# Notebook: a minibinder against cytidylate kinase

The target is cytidylate kinase from Thermoprotei.

Target sequence: MRSRGMVIAISGPPGSGKSTLASMVARELGLRYHSTGSIFRSIAAQRGLSVEELDLVAEQDPSIDLEIDNKAKEEAMRGDIVIEGHIATWMVREYADLLVYVTAPFETRARRVSERDGIDLGEAMRRIRVREEAMRRRFKKLYGINIDDLSIHDIVINTERIDQETMVRIIVTAAQEIMYKRSQHHGGL

Starting binder sequence: MRFDLRTILRDMGLTPLLVIDRDESGEFYAYLVIENPEGKQKATLARAPTADGLLAELQDKAERYERGEIDFAPMKASEVLERLR

In silico complex, binder last:
């Protein structure tokens, strides 16, 4: 048994619903919850910047991403946690017991953004494409991560036709199986 | 330490990606996407009307592999996919 307890990481693209899913999984399993996006917003607020202004600063100053990602690693080392973020699974993979990626077809994600933000579908599609390309460039430059290469993940879930409660059950069941198998291998804990 | 069928296939020199999906009829699927020099290939490991049923079937296949009831090595990726269908 690992002394720090269960560590789950959940990543996914814009419009995938990863934040809500991660918080629900954490609640169901009695684990802590950590969002890298929440840290970025907190840094922006501390500096008196909008999130968009901080994005521009972060492109020129890698210490912002390093601070966020180091904090995520620190939290993963403490254990009993769900860590969520666009690249959380890549950043904490050496500490994680379960690496989950959640996604949906581009058109589905755009429709979710369109409904959430009250914008037309074409505008939602354009915004998502811009965000995803910016993220792809930024994380490849900073960490050498290809966010289109999902091979490190244990489970990828297409959320198009799976509701959030069912997704929580899938992830919780997988986590509980890992805990059970560890107790069988390590002499019943 | 993590346990899953994906880890077993990696020990055979394959790079699988386990995907969980649900089709228009409401059936749940679990399939592997395997990348190798021959290209991407896909094989269905399990299907069930419920998520719990799907996960139970995946666990059963992993246990059968561990017990030697399923042997994927030495095989090409295409041969592995045929056996998992």
């Amino acid at each position: 048994m690992r002394s720090r307890g269960m560590v789950i990481a959940i990543s996914g693209p814009p419009g995938s619903g990863k934040s809500t899913l991660a918080s629900m999984v954490a609640r169901e399993l009695g684990l802590r919850y950590h969002s890298t996006g929440s840290i970025f917003r907190s840094i922006a607020a501390q500096r008196g910047l909008s999130v968009e202004e901080l994005d521009l600063v972060a492109e020129q100053d890698p210490s912002i991403d390093l601070e966020i990602d180091n904090k995520a690693k620190e939290e993963a080392m403490r254990g009993d946690i769900v860590i969520e973020g666009h690249i959380a699974t890549w950043m904490v993979r050496e500490y994680a017991d379960l690496l989950v990626y959640v996604t949906a077809p581009f058109e589905t994600r755009a429709r979710r953004v369109s409904e959430r933000d009250g914008i037309d579908l074409g505008e939602a599609m354009r915004r998502i494409r811009v965000r995803e390309e910016a993220m792809r460039r930024r994380f490849k430059k900073l960490y050498g991560i290809n966010i289109d290469d999902l091979s490190i993940h244990d489970i990828v879930i297409n959320t198009e036709r799976i509701d959030q409660e069912t997704m929580v059950r899938i992830i919780v069941t997988a986590a509980q199986e890992i805990m059970y198998k560890r107790s069988q291998h390590h002499g019943g804990l | 330490m993590r346990f899953d069928l994906r880890t077993i296939l990696r020990d055979m020199g394959l790079t699988p990606l386990l995907v969980i999906d649900r089709d228009e009829s409401g059936e749940f699927y679990a399939y592997l996407v395997i990348e190798n020099p021959e290209g991407k290939q896909k094989a269905t490991l399990a299907r069930a009307p419920t998520a719990d049923g799907l996960l139970a079937e995946l666990q059963d296949k992993a246990e059968r592999y561990e017990r030697g009831e399923i042997d994927f090595a030495p095989m090409k990726a295409s041969e592995v996919l045929e056996r998992l269908r």

Structures and binding outcomes alike are predictions computed from modelled complexes of target and binder, not measurements.

## Strand 1 and its neighbours in helices 1 and 2

**Step 1.** Once aspartate 21 to asparagine and aspartate 52 to asparagine are introduced into the starting design, the first current lead, the binder becomes a weaker binder by prediction. Binder Asp21, on strand 1, hydrogen-bonds to target Asn158, and Asn21 still does. On helix 2, binder Asp52 forms a salt bridge with target Arg169, whereas Asn52 only grazes it. The lost charge pair probably contributes, though the replacements are not separated. The lead stays as it was.

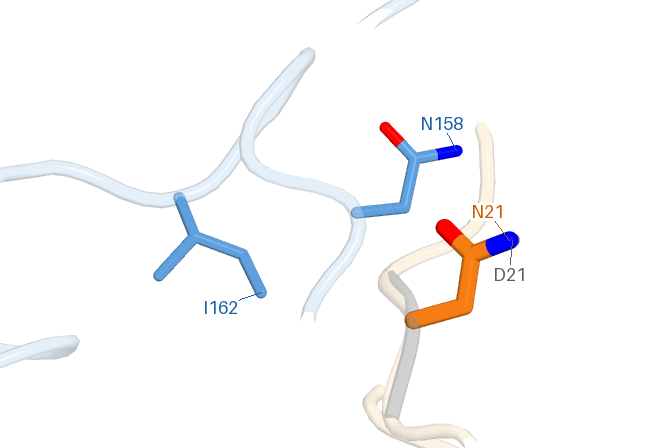
Aspartate 21 to asparagine, with the old side chain in gray, the new one in orange and target residues Asn158 and Ile162 in blue. Dashes in these pictures mark polar contacts in a single prediction; the description keeps to bonds found in a majority of the models.

**Step 2.** The predicted binding outcome for leucine 18 to tryptophan, with the current lead as the point of comparison, is a loss. Leu18 lies on binder strand 1 and pairs backbone to backbone with target Val156. Trp18 has only slight contact with target Asp154, Ile155 and Val156, and binder Arg6 drops its hydrogen bond to the backbone of target Ser151. The larger side chain may not fit beside this strand. The replacement is set aside.

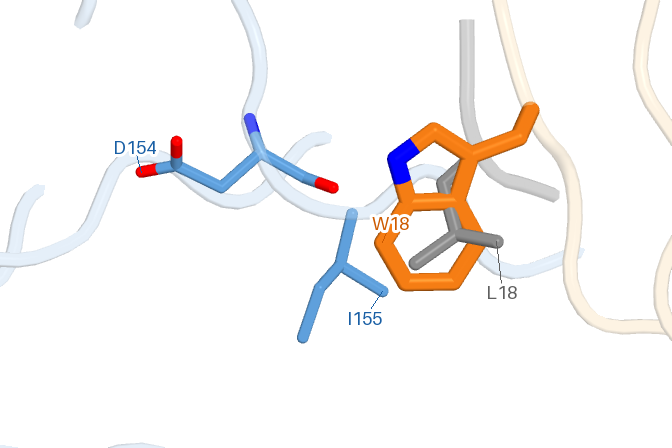
Leucine 18 to tryptophan, shown with target residues Asp154 and Ile155.

**Step 3.** Incorporating arginine 10 to isoleucine and arginine 22 to leucine is predicted to reduce affinity. Binder Arg10, on helix 1, hydrogen-bonds to the backbone of target Ser151; Ile10 has no lasting contact with the target. On strand 1, Leu22 still lies against target Arg161 and Ile162, as Arg22 does, and its own backbone now bonds to Arg161. Losing a polar side chain at position 10 may matter, but the pair cannot be untangled. The lead is unchanged.

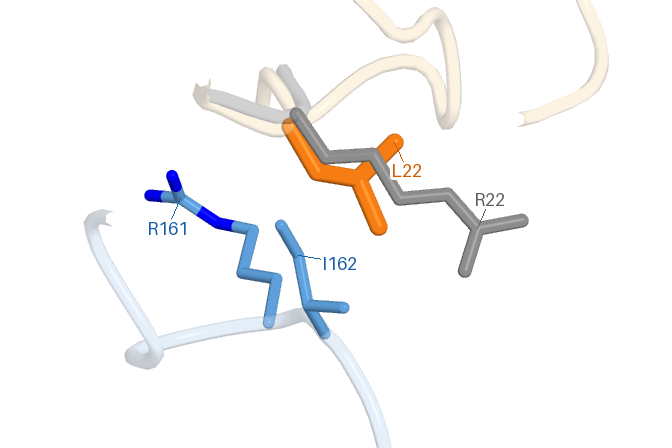
Arginine 22 to leucine, shown with target residues Arg161 and Ile162.

## The turn facing Arg161 and strand 2

**Step 4.** Aspartate 23 to glycine with phenylalanine 28 to alanine is worth a look, because the pair is predicted to impair binding to the target severely. Binder Asp23, on strand 1, makes slight contact with target Arg161, and binder Phe28, on strand 2, covers target Ile162 and Thr166. With both replaced, the model finds no placement it can trust, so new contacts cannot be read. The loss of a large aromatic surface at position 28 is a plausible cause, not an isolated one. The starting design remains the lead.

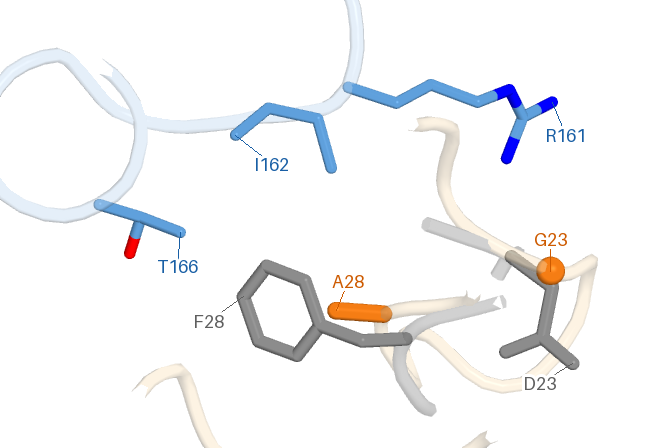
Phenylalanine 28 to alanine and aspartate 23 to glycine, shown with target residues Arg161, Ile162 and Thr166.

## The start of helix 1

**Step 5.** The variant with arginine 2 to phenylalanine and threonine 7 to aspartate has a predicted grip on the target that is tighter than before. Both positions are on binder helix 1. Arg2 gives up a salt bridge with target Asp154, and neither Phe2 nor Asp7 makes a lasting target contact of its own. Nearby, binder Phe3 now meets target Asp154 and Ile178, and binder Asp4 pairs with target Lys181. Arg6 loses hydrogen bonds to the backbones of target Ser151 and His153. The new opposite-charge pair may help, but credit stays shared. Both replacements are carried forward.

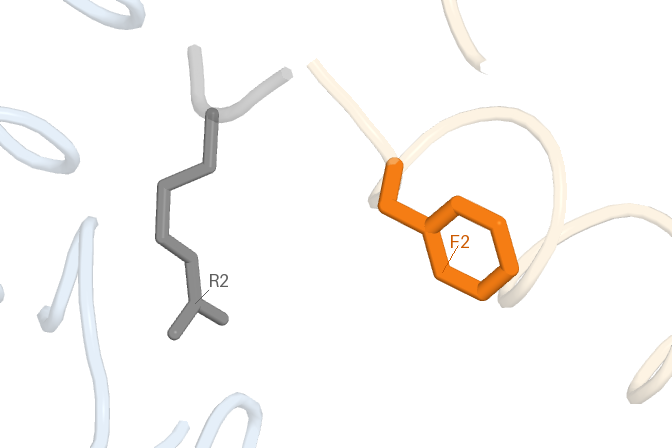
Arginine 2 to phenylalanine, with the old binder laid onto the new pose.

**Step 6.** Once methionine 1 to glycine is introduced, the binder becomes neither a tighter nor a weaker binder, by prediction. Binder Met1, in the loop before helix 1, lies against target Glu177, which Gly1 scarcely reaches. Binder Phe2 gains contact with target Ile155, Ala174 and Glu177, while binder Glu66 loses its salt bridge with target Lys181. These gains and losses may offset one another. Met1 is kept in the lead.

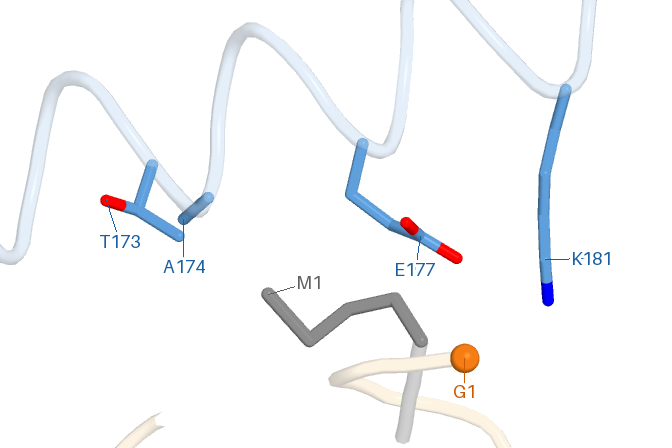
Methionine 1 to glycine, shown with target residues Thr173, Ala174, Glu177 and Lys181.

**Step 7.** The predicted binding outcome for phenylalanine 3 to methionine, with the current lead as the point of comparison, is a large gain. On binder helix 1, Phe3 touches target Leu98, Asp154, Ile155 and Ile178. Met3 instead lies against target Ile178 and Lys181, and its backbone hydrogen-bonds to Glu177. Binder Phe2 now reaches target Ile155 and Ala174, with a backbone hydrogen bond to Glu177. Binder Leu55 loses Ile170, and Glu66 loses Lys181. A nonpolar side chain without the aromatic ring may leave Phe2 better placed. Met3 joins the lead.

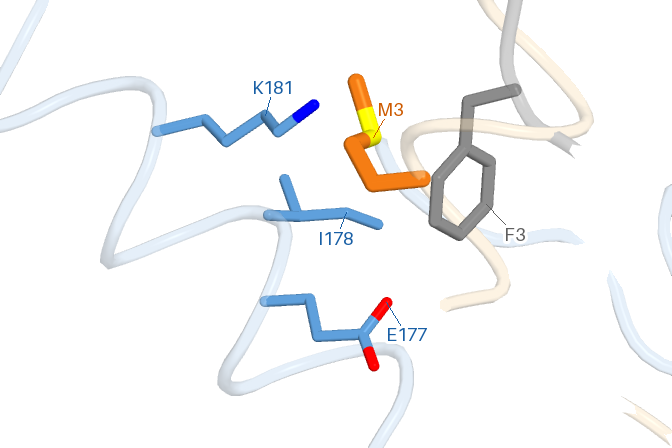
Phenylalanine 3 to methionine, with the old binder laid onto the new pose and target residues Glu177, Ile178 and Lys181.

## Strand 1 beside helix 1

**Step 8.** Incorporating leucine 17 to glutamine and arginine 85 to glutamate is predicted to reduce affinity. Binder Leu17, on strand 1, rests on target His153. Gln17 hydrogen-bonds to the backbones of target Leu150 and His153 and touches Val156. Arg85, in the binder's closing loop, has a slight contact with target Pro105 that Glu85 lacks. Binder Val19 and Ile20 lose contacts with target Val156 and Ile155, and Phe2 loses its backbone bond to Glu177. A polar residue at 17 may suit this partly nonpolar patch less well, though the pair is unresolved. Neither replacement is kept.

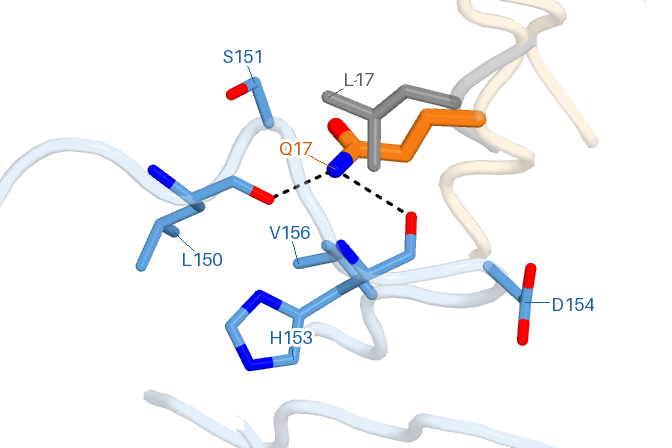
Leucine 17 to glutamine, shown with target residues Leu150, Ser151, His153, Asp154 and Val156.

**Step 9.** Arginine 6 to asparagine is worth a look, because it is predicted to impair binding to the target severely. Binder Arg6, on helix 1, pairs with target Asp154 and hydrogen-bonds to the backbone of target Asp97. Asn6 keeps only a hydrogen bond to the backbone of Asp154. Binder Met3 also loses its backbone bond to target Glu177, and Asp7 its salt bridge with Lys181. Asparagine carries no charge to answer Asp154, a likely part of the loss. Arg6 stays.

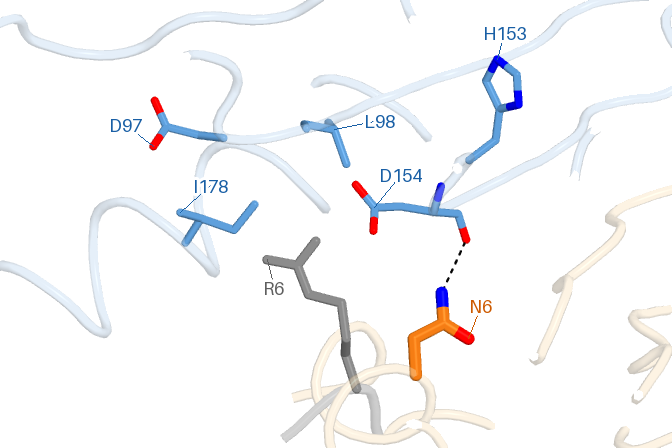
Arginine 6 to asparagine, shown with target residues Asp97, Leu98, His153, Asp154 and Ile178.

**Step 10.** The variant with valine 19 to tryptophan and arginine 22 to glutamate has a predicted grip on the target that is far looser than before. Both residues are on binder strand 1, Val19 against target Val156 and Arg22 against target Arg161 and Ile162. The replaced binder has no pose that can be relied on, so the contacts do not say which change is responsible. The much larger side chain at 19 is one possible cause. The lead does not move.

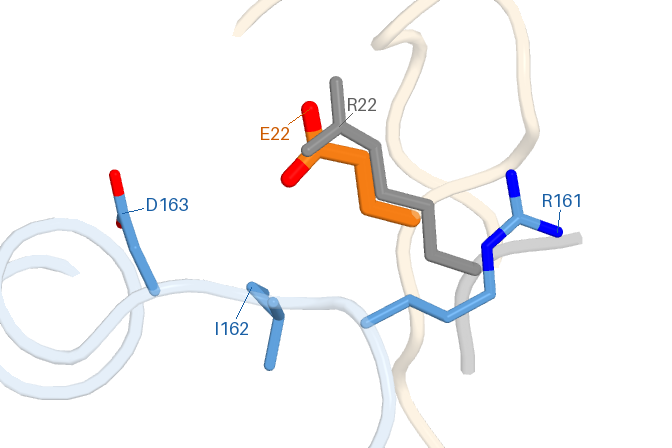
Arginine 22 to glutamate, shown with target residues Arg161, Ile162 and Asp163.

**Step 11.** Once phenylalanine 2 to methionine and arginine 6 to alanine are introduced, the binder becomes a much weaker binder by prediction. On helix 1, Met2 still meets target Ile155 and Ala174 but loses Phe2's contacts with Leu98 and Asp154 and its backbone bond to Glu177. Ala6 makes no lasting target contact, so the charge pair with Asp154 is gone. That loss fits step 9, while the share due to Met2 is unknown. Both replacements are dropped.

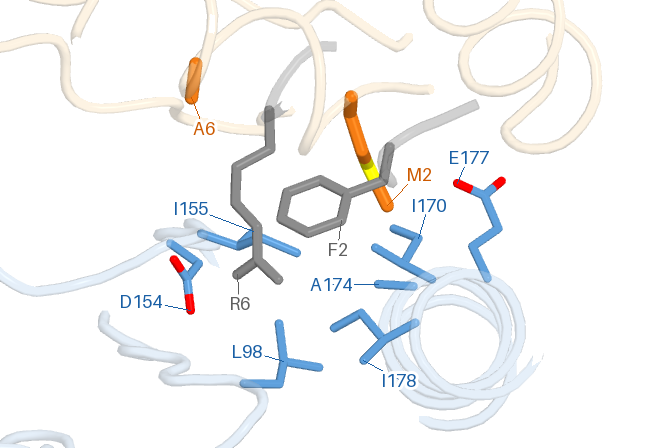
Phenylalanine 2 to methionine and arginine 6 to alanine, shown with target residues Leu98, Asp154, Ile155, Ile170, Ala174, Glu177 and Ile178.

## Strand 1 and the middle of helix 2

**Step 12.** The predicted binding outcome for valine 19 to arginine and alanine 51 to leucine, with the current lead as the point of comparison, is a loss. On strand 1, Val19 rests on target Val156, while Arg19 only skims Val156 and Asn158. On binder helix 2, Ala51 touches target Ile170, and Leu51 covers both Arg169 and Ile170. A charged side chain seems a poor match for Val156, but the two effects are not separated. The lead holds.

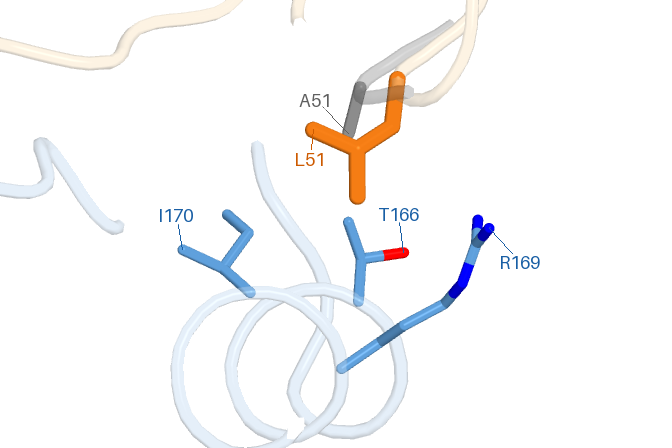
Alanine 51 to leucine, shown with target residues Thr166, Arg169 and Ile170.

**Step 13.** Incorporating aspartate 23 to valine is predicted to reduce affinity. At the end of binder strand 1, both Asp23 and Val23 make only slight contact with target Arg161. Elsewhere, binder Ile20 loses target Ile155, and binder Glu24 loses its salt bridge with Arg161. Removing a negative charge near Arg161 may be unfavourable. Asp23 is retained.

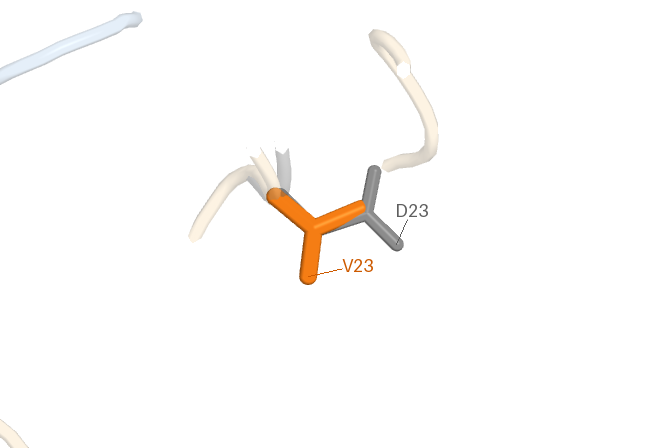
Aspartate 23 to valine, in close-up.

**Step 14.** Leucine 18 to isoleucine with alanine 51 to valine is worth a look, because the pair is predicted to improve binding to the target. Ile18, on strand 1, keeps Leu18's backbone pairing with target Asp154 and Val156. Val51, on helix 2, still rests on target Ile170, as Ala51 does. The listed contacts therefore do not explain the gain, nor which replacement brings it. Both enter the lead.

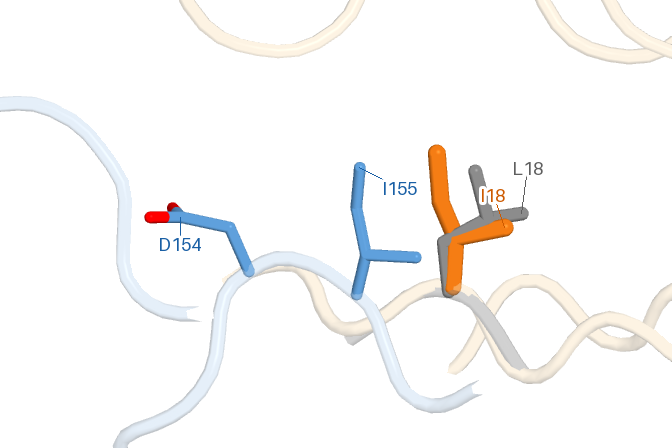
Leucine 18 to isoleucine, shown with target residues Asp154 and Ile155.

## Helix 1, helix 3 and the loop at Glu24

**Step 15.** The variant with arginine 6 to serine and leucine 84 to aspartate has a predicted grip on the target that is looser than before. Ser6, on helix 1, has no lasting target contact, so the salt bridge with Asp154 disappears again. On binder helix 3, Leu84 lies against target Thr103 and Asn158, while Asp84 only brushes Asn158. Lost charge pairing at 6 and lost nonpolar surface at 84 may both count. The lead is kept.

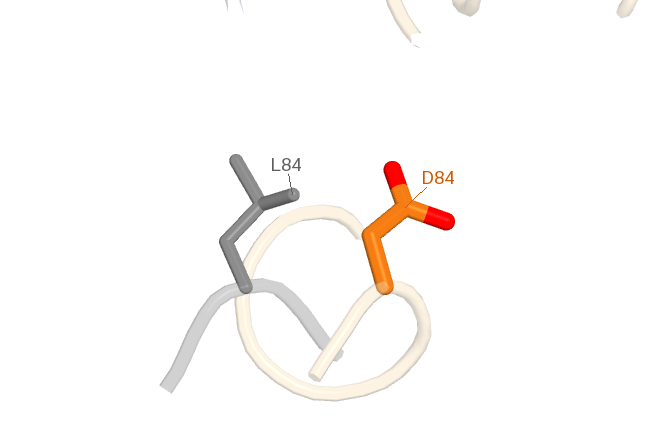
Leucine 84 to aspartate, with the old binder laid onto the new pose.

**Step 16.** Once aspartate 4 to tyrosine is introduced, the binder becomes a much weaker binder by prediction. Binder Asp4, on helix 1, forms a salt bridge with target Lys181; Tyr4 merely grazes it. Binder Phe2 also loses target Ala174, and Met3 loses both its backbone bond to Glu177 and its packing there. Tyrosine has no negative charge to offer the lysine, a likely reason for the drop. Asp4 remains.

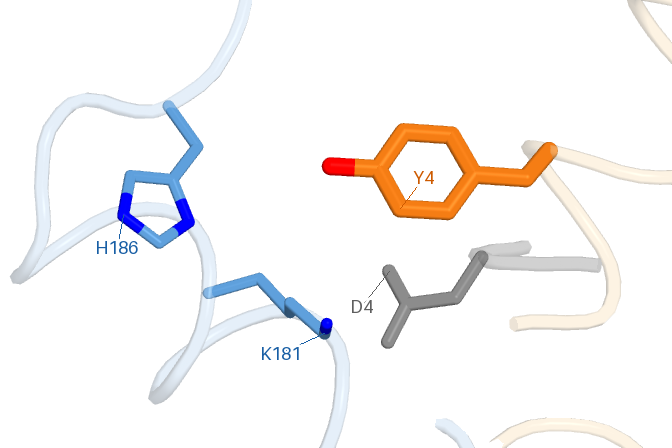
Aspartate 4 to tyrosine, with the old binder laid onto the new pose and target residues Lys181 and His186.

**Step 17.** The predicted binding outcome for glutamate 24 to methionine, with the current lead as the point of comparison, is a wash. Binder Glu24, in the loop after strand 1, has a salt bridge with target Arg161, and Met24 has only a light touch there. This charge pair seems to add little on balance. Glu24 is left in place.

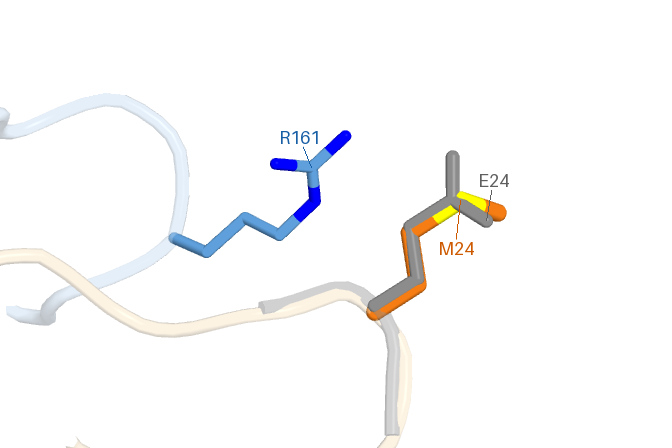
Glutamate 24 to methionine, shown with target residue Arg161.

The overall best is the lead set at step 14. It carries phenylalanine 2, methionine 3, aspartate 7, isoleucine 18 and valine 51, and is predicted to bind far better than the start.

Final binder sequence: MFMDLRDILRDMGLTPLIVIDRDESGEFYAYLVIENPEGKQKATLARAPTVDGLLAELQDKAERYERGEIDFAPMKASEVLERLR

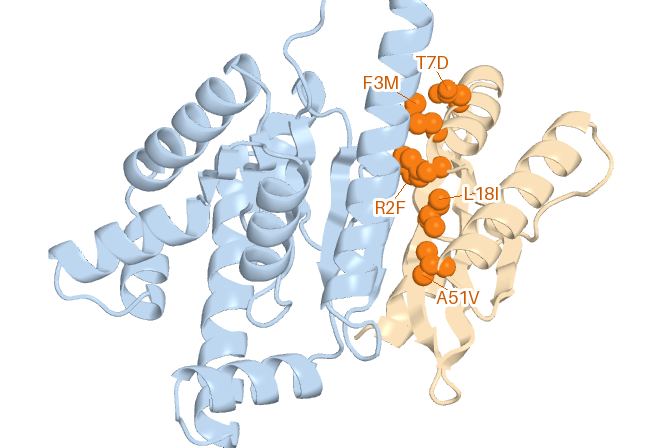
The whole final complex, with the target in pale blue, the binder in pale orange and the side chains that differ from the start as orange spheres.

## What this target wants from a binder

The predictions favor a helix 1 that matches charge with charge. Position 6 wants arginine facing target Asp154: asparagine alone costs a great deal, and alanine and serine also fare worse, though in company. Position 4 wants an acid for target Lys181. Asp7 can pair with the same lysine, but its own value is untested.

Beside these charges, position 3 favors methionine over phenylalanine. Phenylalanine at 2 reaches target Ile155 and Ala174; its share of the gain and of the later loss is unresolved.

Strand 1 runs along target residues 154 to 158. Position 18 should avoid tryptophan; isoleucine is acceptable, with its benefit shared with valine 51. Position 19 is safest as a small nonpolar residue, since tryptophan and arginine both appear in weaker pairs. Leucine 17 and arginine 22 are likewise best kept, with less certainty.

Around target Arg161, aspartate 23 is worth keeping, while position 24 tolerates losing its charge. Phenylalanine 28, aspartate 52 and leucine 84 offer sensible aromatic, acidic and nonpolar contacts, but each was replaced only alongside another residue. The clearest things to avoid are removing the charges at 4 and 6 and forcing a bulky ring into position 18.